# Substitutions in a minibinder against a Sporichthya SMI1/KNR4 family protein

The target is an SMI1/KNR4 family protein from Sporichthya.

Target sequence: MWTAWLRGLDSLPDAVSLAEPVDPDALGDAEVRLGLMLPEDLRSLLSETDGLGGAGRGEPVWPVERIAAENVLLRSEGSTPALPDGADDDLLFFGDAGKGQLFAYELDAGGEISDPDVFIWQPGLGEAVWIASDLQSLLDDWVRGELTT

Starting binder: EEEEEERERERRREEIEEIEEIIPFLIRKIRRYLENGDKLNERSRRQLMRNMKLLIRLMERLEEEERQ

Co-folded model of the target and the binder:
Amino acid sequence: MWTAWLRGLDSLPDAVSLAEPVDPDALGDAEVRLGLMLPEDLRSLLSETDGLGGAGRGEPVWPVERIAAENVLLRSEGSTPALPDGADDDLLFFGDAGKGQLFAYELDAGGEISDPDVFIWQPGLGEAVWIASDLQSLLDDWVRGELTT
Amino acid sequence: EEEEEERERERRREEIEEIEEIIPFLIRKIRRYLENGDKLNERSRRQLMRNMKLLIRLMERLEEEERQ
Repeated sequence: MWTAWLRGLDSLPDAVSLAEPVDPDALGDAEVRLGLMLPEDLRSLLSETDGLGGAGRGEPVWPVERIAAENVLLRSEGSTPALPDGADDDLLFFGDAGKGQLFAYELDAGGEISDPDVFIWQPGLGEAVWIASDLQSLLDDWVRGELTT
Repeated sequence: EEEEEERERERRREEIEEIEEIIPFLIRKIRRYLENGDKLNERSRRQLMRNMKLLIRLMERLEEEERQ
């Protein structure tokens, strides 16, 4: 249970935003719009809280509607200017660190998410930096304030 | 008046600022995973190596900018 795990962390500030569980139909509609299935870790979190954030620490997990909207928009605008290897075509963004840096999963050659690794996208550099082995590790770091520069 | 040169200088300044912001964060992440190196699976070790190579590239970019 994601929300129970979060509440058990000593560092969790009272300002952390939890939302209602995602509507399963809204999750399915988002996946149709994205053309892929979200990873199980992310789906299970969204099923407990549709988004996760806190004042001053960004939104490490966006609500599912925002995940769909932002990625559809980014794909229609083309690649970022810093690395022409198609980083925005190879990434699925799902959250942010509050300073314009985005959290992402990498897509495989078939356009699906098959690895749980989490990256942070650096838009001015056009680089994706590996920052966590899975969503739980990312959120543990976020709660401890270790995702900020 | 060369507007192209000014735009290029501004882009380089912005890039350097972003590099300077990310380097401390990247070092902290590399150190944390190196401390757990014996427990990392092969996929995570490859990702760590990717980050180390990126850090080296960014440090080289900073050194190049110092030389002009």

All structures and binding outcomes here are computed predictions, not experimental measurements.

## Gln47→Tyr + Asn51→Glu

Problem: In the binder's second helix, Gln47 hydrogen-bonds to target Asp117 and rests against Phe119 and Trp130, while Asn51 bonds to Trp130's backbone. How does Gln47→Tyr + Asn51→Glu fare?

Solution: The variant is far less likely to bind, by the model, and has no reliable pose. Tyrosine may crowd the site, or glutamate may forfeit the backbone bond. The starting design remains the incumbent, the best so far.

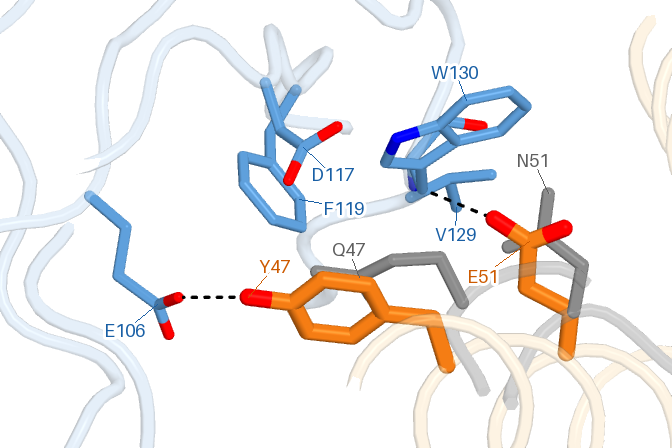
Gln47→Tyr + Asn51→Glu near target Asp117, Phe119 and Trp130, with old side chains gray, new ones orange and target residues blue. Here and below, any dashes link polar atoms that lie close in one sampled model; a bond that most other predictions lack is treated as absent in the text.

## Arg43→Lys

Problem: Binder Arg43, in the second helix, lies along target Asp115, Pro116 and Asp117, forming a salt bridge with the last. What does lysine do here?

Solution: Predicted binding is essentially unchanged, so arginine stays. Lysine pairs with both aspartates, suggesting that either positive side chain suits this acidic loop.

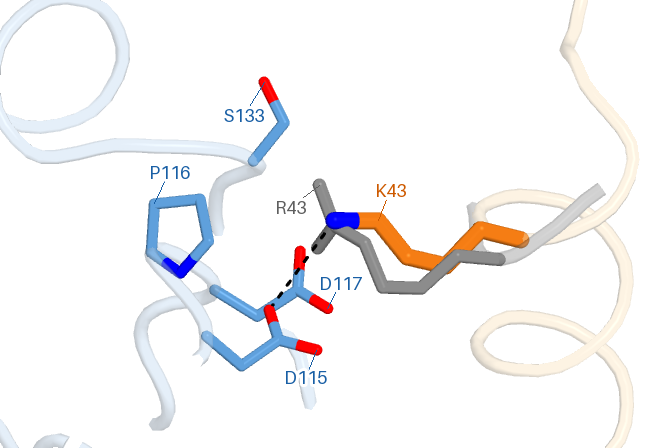
Arg43→Lys beside target Asp115, Pro116 and Asp117.

## Gln47→Asn

Problem: What if binder Gln47, which touches target Asp117, Phe119 and Trp130, is shortened to asparagine?

Solution: The modelled interaction gets stronger, and the variant becomes the incumbent. Asn47 keeps the Asp117 hydrogen bond and both aromatic contacts. The shorter amide may do the same job with less flexibility to give up.

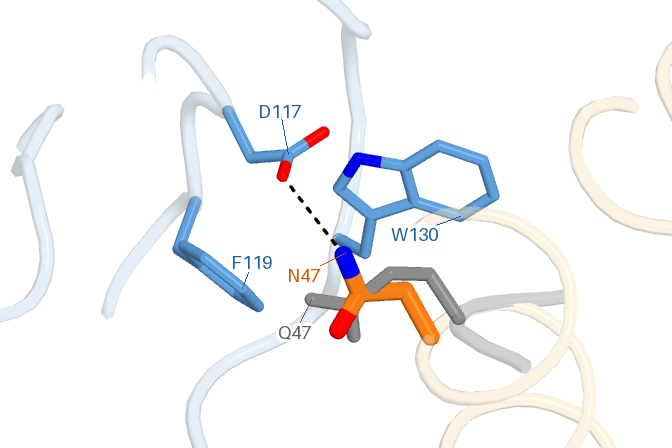
Gln47→Asn with target Asp117, Phe119 and Trp130.

## Lys29→Met

Problem: Binder Lys29, in the first helix, touches target Ile131, bonds to its backbone and forms a salt bridge with Asp141. How does methionine compare?

Solution: This substitution is predicted to stabilize the complex and is carried forward. Met29 keeps only the Ile131 contact, while binder Leu26 gains one with target Val129. A nonpolar side chain probably suits this hydrophobic strand better than a charge.

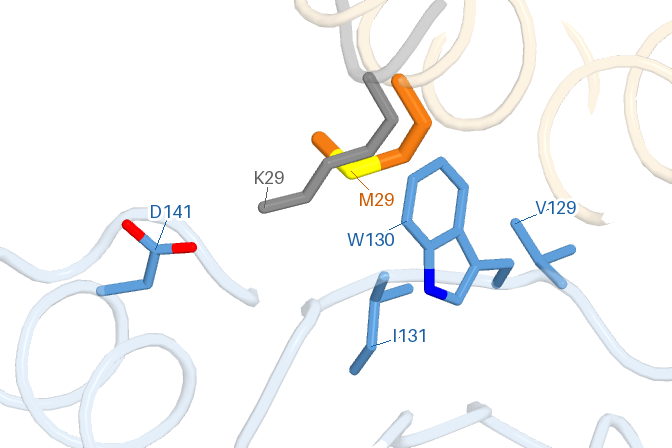
Lys29→Met near target Val129, Ile131 and Asp141.

## Phe25→Ile

Problem: From the first helix, binder Phe25 covers target Ile120, Val129, Ile131, Leu147 and Thr149. What follows from substituting isoleucine?

Solution: The variant scores level with the incumbent and is not kept. Ile25 only grazes the patch, so the ring's broad coverage appears dispensable.

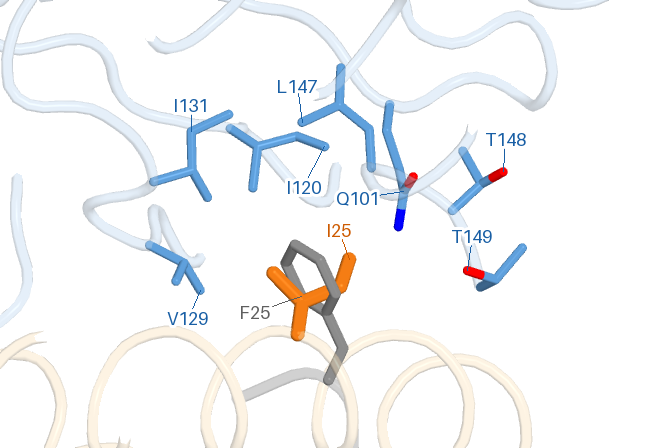
Phe25→Ile facing target Ile120, Val129, Ile131 and Leu147.

## Arg28→Lys

Problem: Binder Arg28, in the first helix, hydrogen-bonds to the backbone of target Thr148. Does lysine change the prediction?

Solution: Predicted binding holds about steady, and Arg28 remains. Lysine instead forms salt bridges with target Asp141 and Glu146, apparently an even trade.

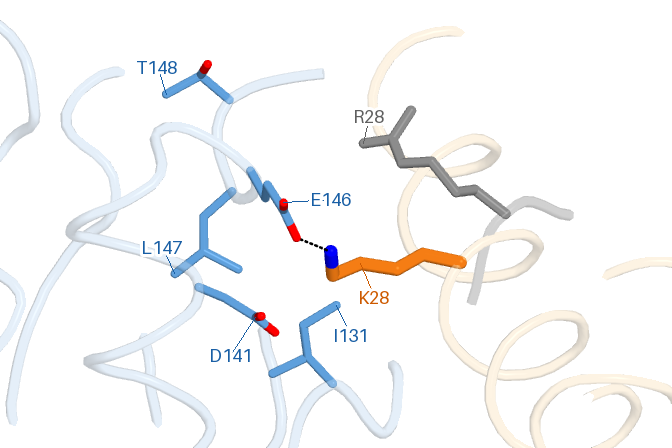
Arg28→Lys near target Asp141, Glu146 and Thr148.

## Phe25→Val

Problem: What happens when binder Phe25, on the target patch around Ile120, Ile131 and Leu147, shrinks to valine?

Solution: The variant is about as likely to bind, by the model, and the incumbent stands. Val25 touches only target Thr148, while binder Arg28 bonds to the backbone of target Leu147. Again, a smaller nonpolar residue seems sufficient.

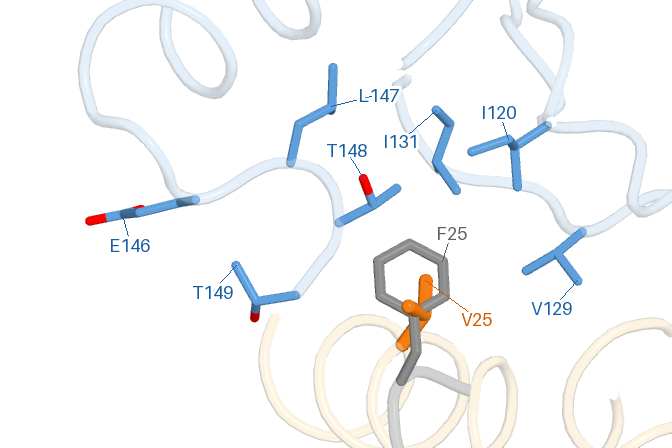
Phe25→Val near target Ile131, Leu147 and Thr148.

## Arg32→Tyr + Asn51→Tyr

Problem: Binder Arg32, in the first helix, pairs with target Asp141, and binder Asn51 touches target Trp130 and bonds to its backbone. What do two tyrosines do?

Solution: Predicted binding is greatly reduced, and the variant is dropped. No dependable pose emerges. Lost charge pairing, a lost backbone bond or added bulk could each be responsible.

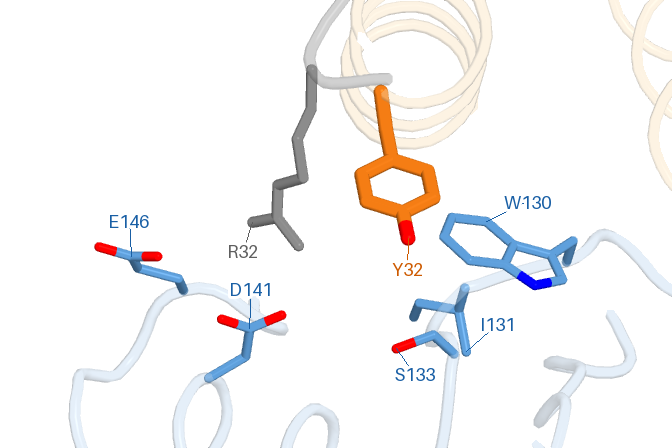
Arg32→Tyr near target Asp141 and Glu146.

## Arg32→Met + Leu54→Phe

Problem: Binder Arg32 forms its salt bridge with target Asp141, while binder Leu54, in the second helix, leans on target Glu127. How do methionine and phenylalanine fare in their places?

Solution: The variant scores below the incumbent and is set aside. Met32 scarcely reaches Asp141, while Phe54 spreads across target Leu125, Glu127 and Val129, and binder Ile19 loses Leu125. Either the missing salt bridge or the intruding ring may explain the decline.

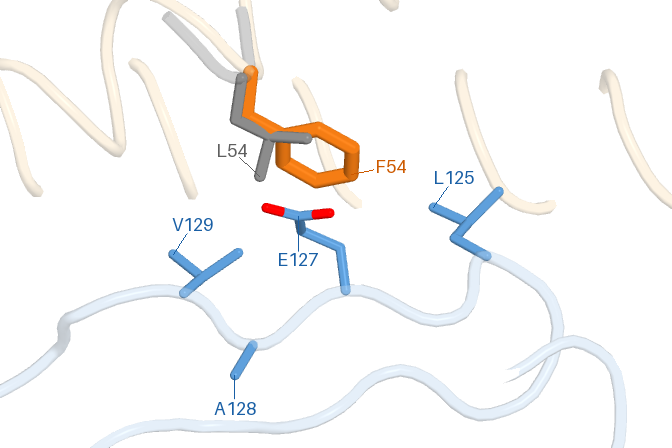
Leu54→Phe with target Leu125, Glu127 and Val129.

## Met29→Phe

Problem: Binder Met29 sits against target Ile131. What does an aromatic ring do there?

Solution: The modelled interaction is about as strong as before, so methionine stays. Phe29 makes the same contact, suggesting that nonpolar character matters more than shape.

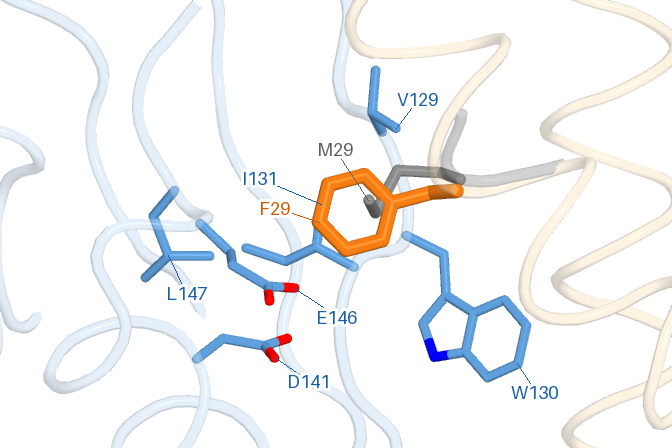
Met29→Phe beside target Ile131.

## Leu40→Tyr + Ser44→Asp

Problem: Leu40, in the binder's connecting loop, makes no lasting target contact, and Ser44, in the second helix, touches target Trp130. What comes of substituting tyrosine and aspartate, respectively?

Solution: Predicted binding is improved, and both substitutions enter the incumbent. Both new residues touch Trp130, while binder Tyr33 loses that contact. Binder Glu18 and Glu21 also gain hydrogen bonds to target Gln122. Aromatic packing may outweigh Asp44's proximity to the like-charged target Asp117, but neither substitution is tested alone.

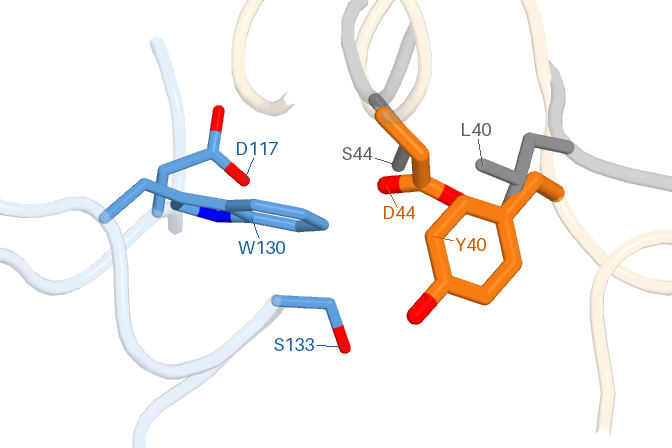
Leu40→Tyr + Ser44→Asp near target Asp117 and Trp130.

## Ile22→Asn + Asn47→Lys

Problem: Binder Ile22, in the first helix, contacts target Gln122 and Val129, while binder Asn47 bonds to target Asp117 and touches Trp130. How does Ile22→Asn + Asn47→Lys compare?

Solution: The pair is predicted to destabilize the complex severely and is discarded. Asn22 bonds to Gln122 but leaves Val129, and binder Glu18 loses its Gln122 and Leu125 contacts. Lys47 forms salt bridges with target Asp115 and Asp117. These polar gains may not repay the lost packing, or lysine may be too long.

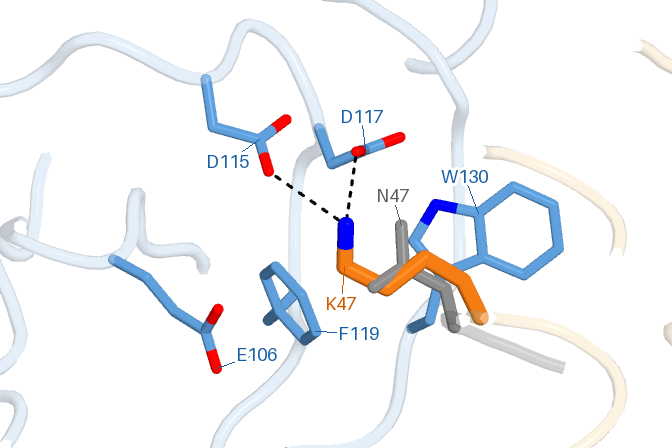
Asn47→Lys with target Asp115, Asp117, Phe119 and Trp130.

## Phe25→Ile alongside Tyr40 and Asp44

Problem: In this incumbent, binder Phe25 touches target Gln101, Ile120, Ile131, Leu147 and Thr149. What does isoleucine do now?

Solution: Predicted binding is effectively unchanged, and Phe25 is retained. Ile25 contacts only Ile120, further evidence that this site tolerates smaller hydrophobic residues.

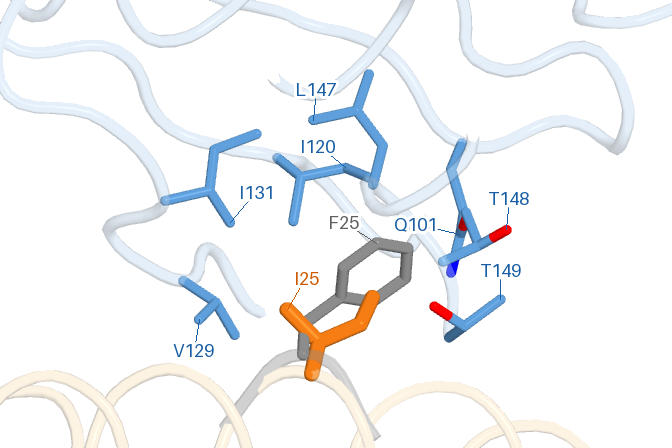
Phe25→Ile near target Gln101, Ile120, Ile131 and Leu147.

## Ile19→Leu

Problem: Binder Ile19, in the first helix, rests on target Leu125. What is the effect of its isomer, leucine?

Solution: The modelled interaction gets weaker, so isoleucine stays. Leu19 still touches Leu125, but binder Glu18 and Glu21 lose their bonds to target Gln122. The different branching may shift the helix, though the contacts give no clear cause.

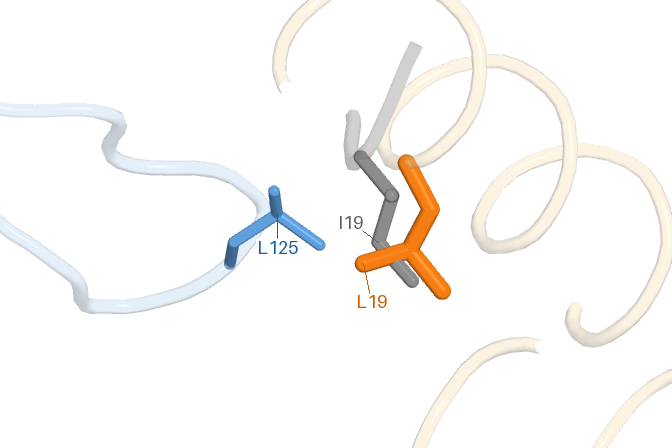
Ile19→Leu beside target Leu125.

## Ile22→Met

Problem: Binder Ile22 nestles against target Gln122 and Val129. How does the longer methionine fare?

Solution: The variant is less likely to bind, by the model, and is not adopted. Met22 keeps both contacts and adds target Leu125, yet binder Glu18 and Glu21 lose their Gln122 bonds. Isoleucine's compact, branched shape may fit better.

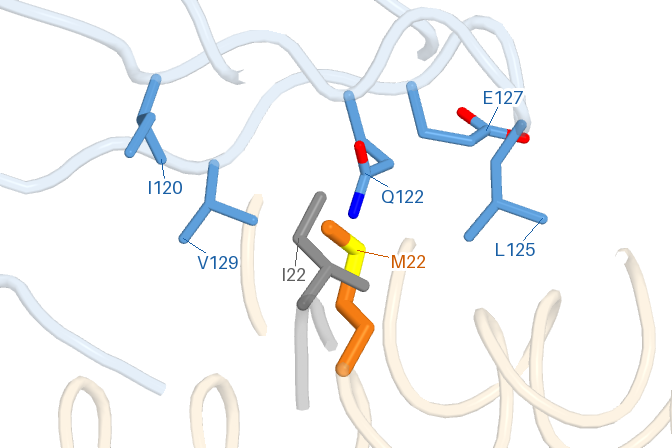
Ile22→Met with target Gln122, Leu125 and Val129.

## Phe25→Thr + Arg43→Tyr

Problem: Binder Phe25 covers the target's hydrophobic patch around Ile131, and binder Arg43 pairs with target Asp117. What results from threonine and tyrosine, respectively?

Solution: The variant scores below the incumbent, which stands. Thr25 only brushes target Val129, Ile131 and Leu147, and Tyr43 has no persistent contact. Since position 25 tolerates smaller residues, the lost charge is a plausible cause, but threonine's polarity may also contribute.

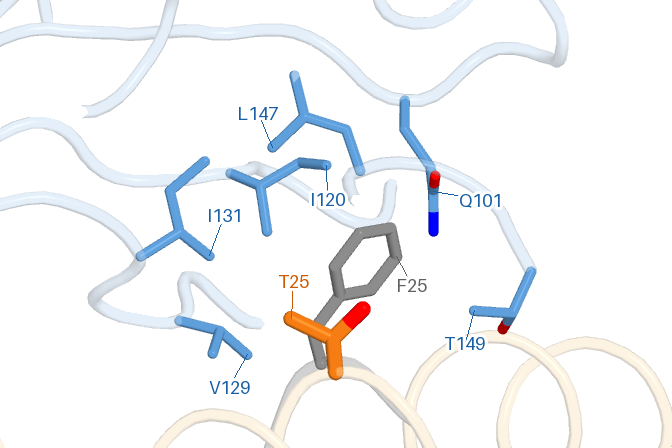
Phe25→Thr facing target Val129, Ile131 and Leu147.

## The resulting design

The best design carries Lys29→Met + Leu40→Tyr + Ser44→Asp + Gln47→Asn. Its predicted binding is greatly improved over the start, and its interface is modelled with confidence.

Final binder: EEEEEERERERRREEIEEIEEIIPFLIRMIRRYLENGDKYNERDRRNLMRNMKLLIRLMERLEEEERQ

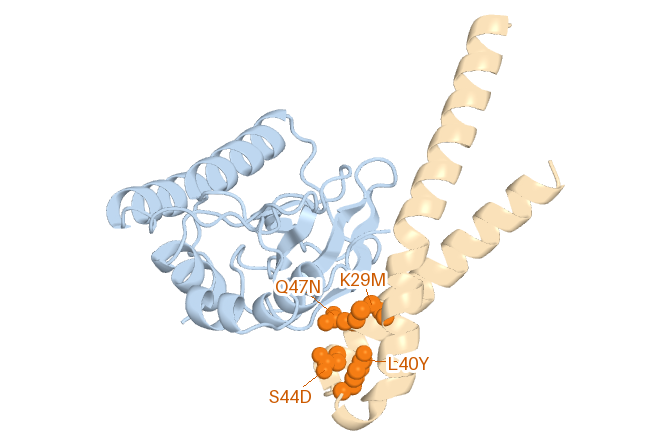
The final complex, with the target pale blue, the binder pale orange and side chains that differ from the start as orange spheres.

## What this target wants from a binder

Along the binder's first helix, the predictions favor isoleucine at 19 and 22, against target Leu125 and Val129, and methionine or phenylalanine at 29, against Ile131. Position 25 accepts phenylalanine, isoleucine or valine. Around target Trp130, they favor Asn47, which also bonds to Asp117, and Tyr40 with Asp44 as a pair. Asn51 supplies a bond to Trp130's backbone.

Positive side chains complement the target's acidic edges: arginine or lysine serves at binder positions 28 and 43, while Arg32 pairs with target Asp141 and Glu146. Binder Arg46, Arg50 and Arg57 also form salt bridges but are untested.

The predictions disfavor leucine at 19 and methionine at 22. They also caution against replacing Asn51, enlarging residue 47 or removing the charge at 32 or 43, although that evidence comes only from paired substitutions. Extra contacts alone do not ensure better predicted binding.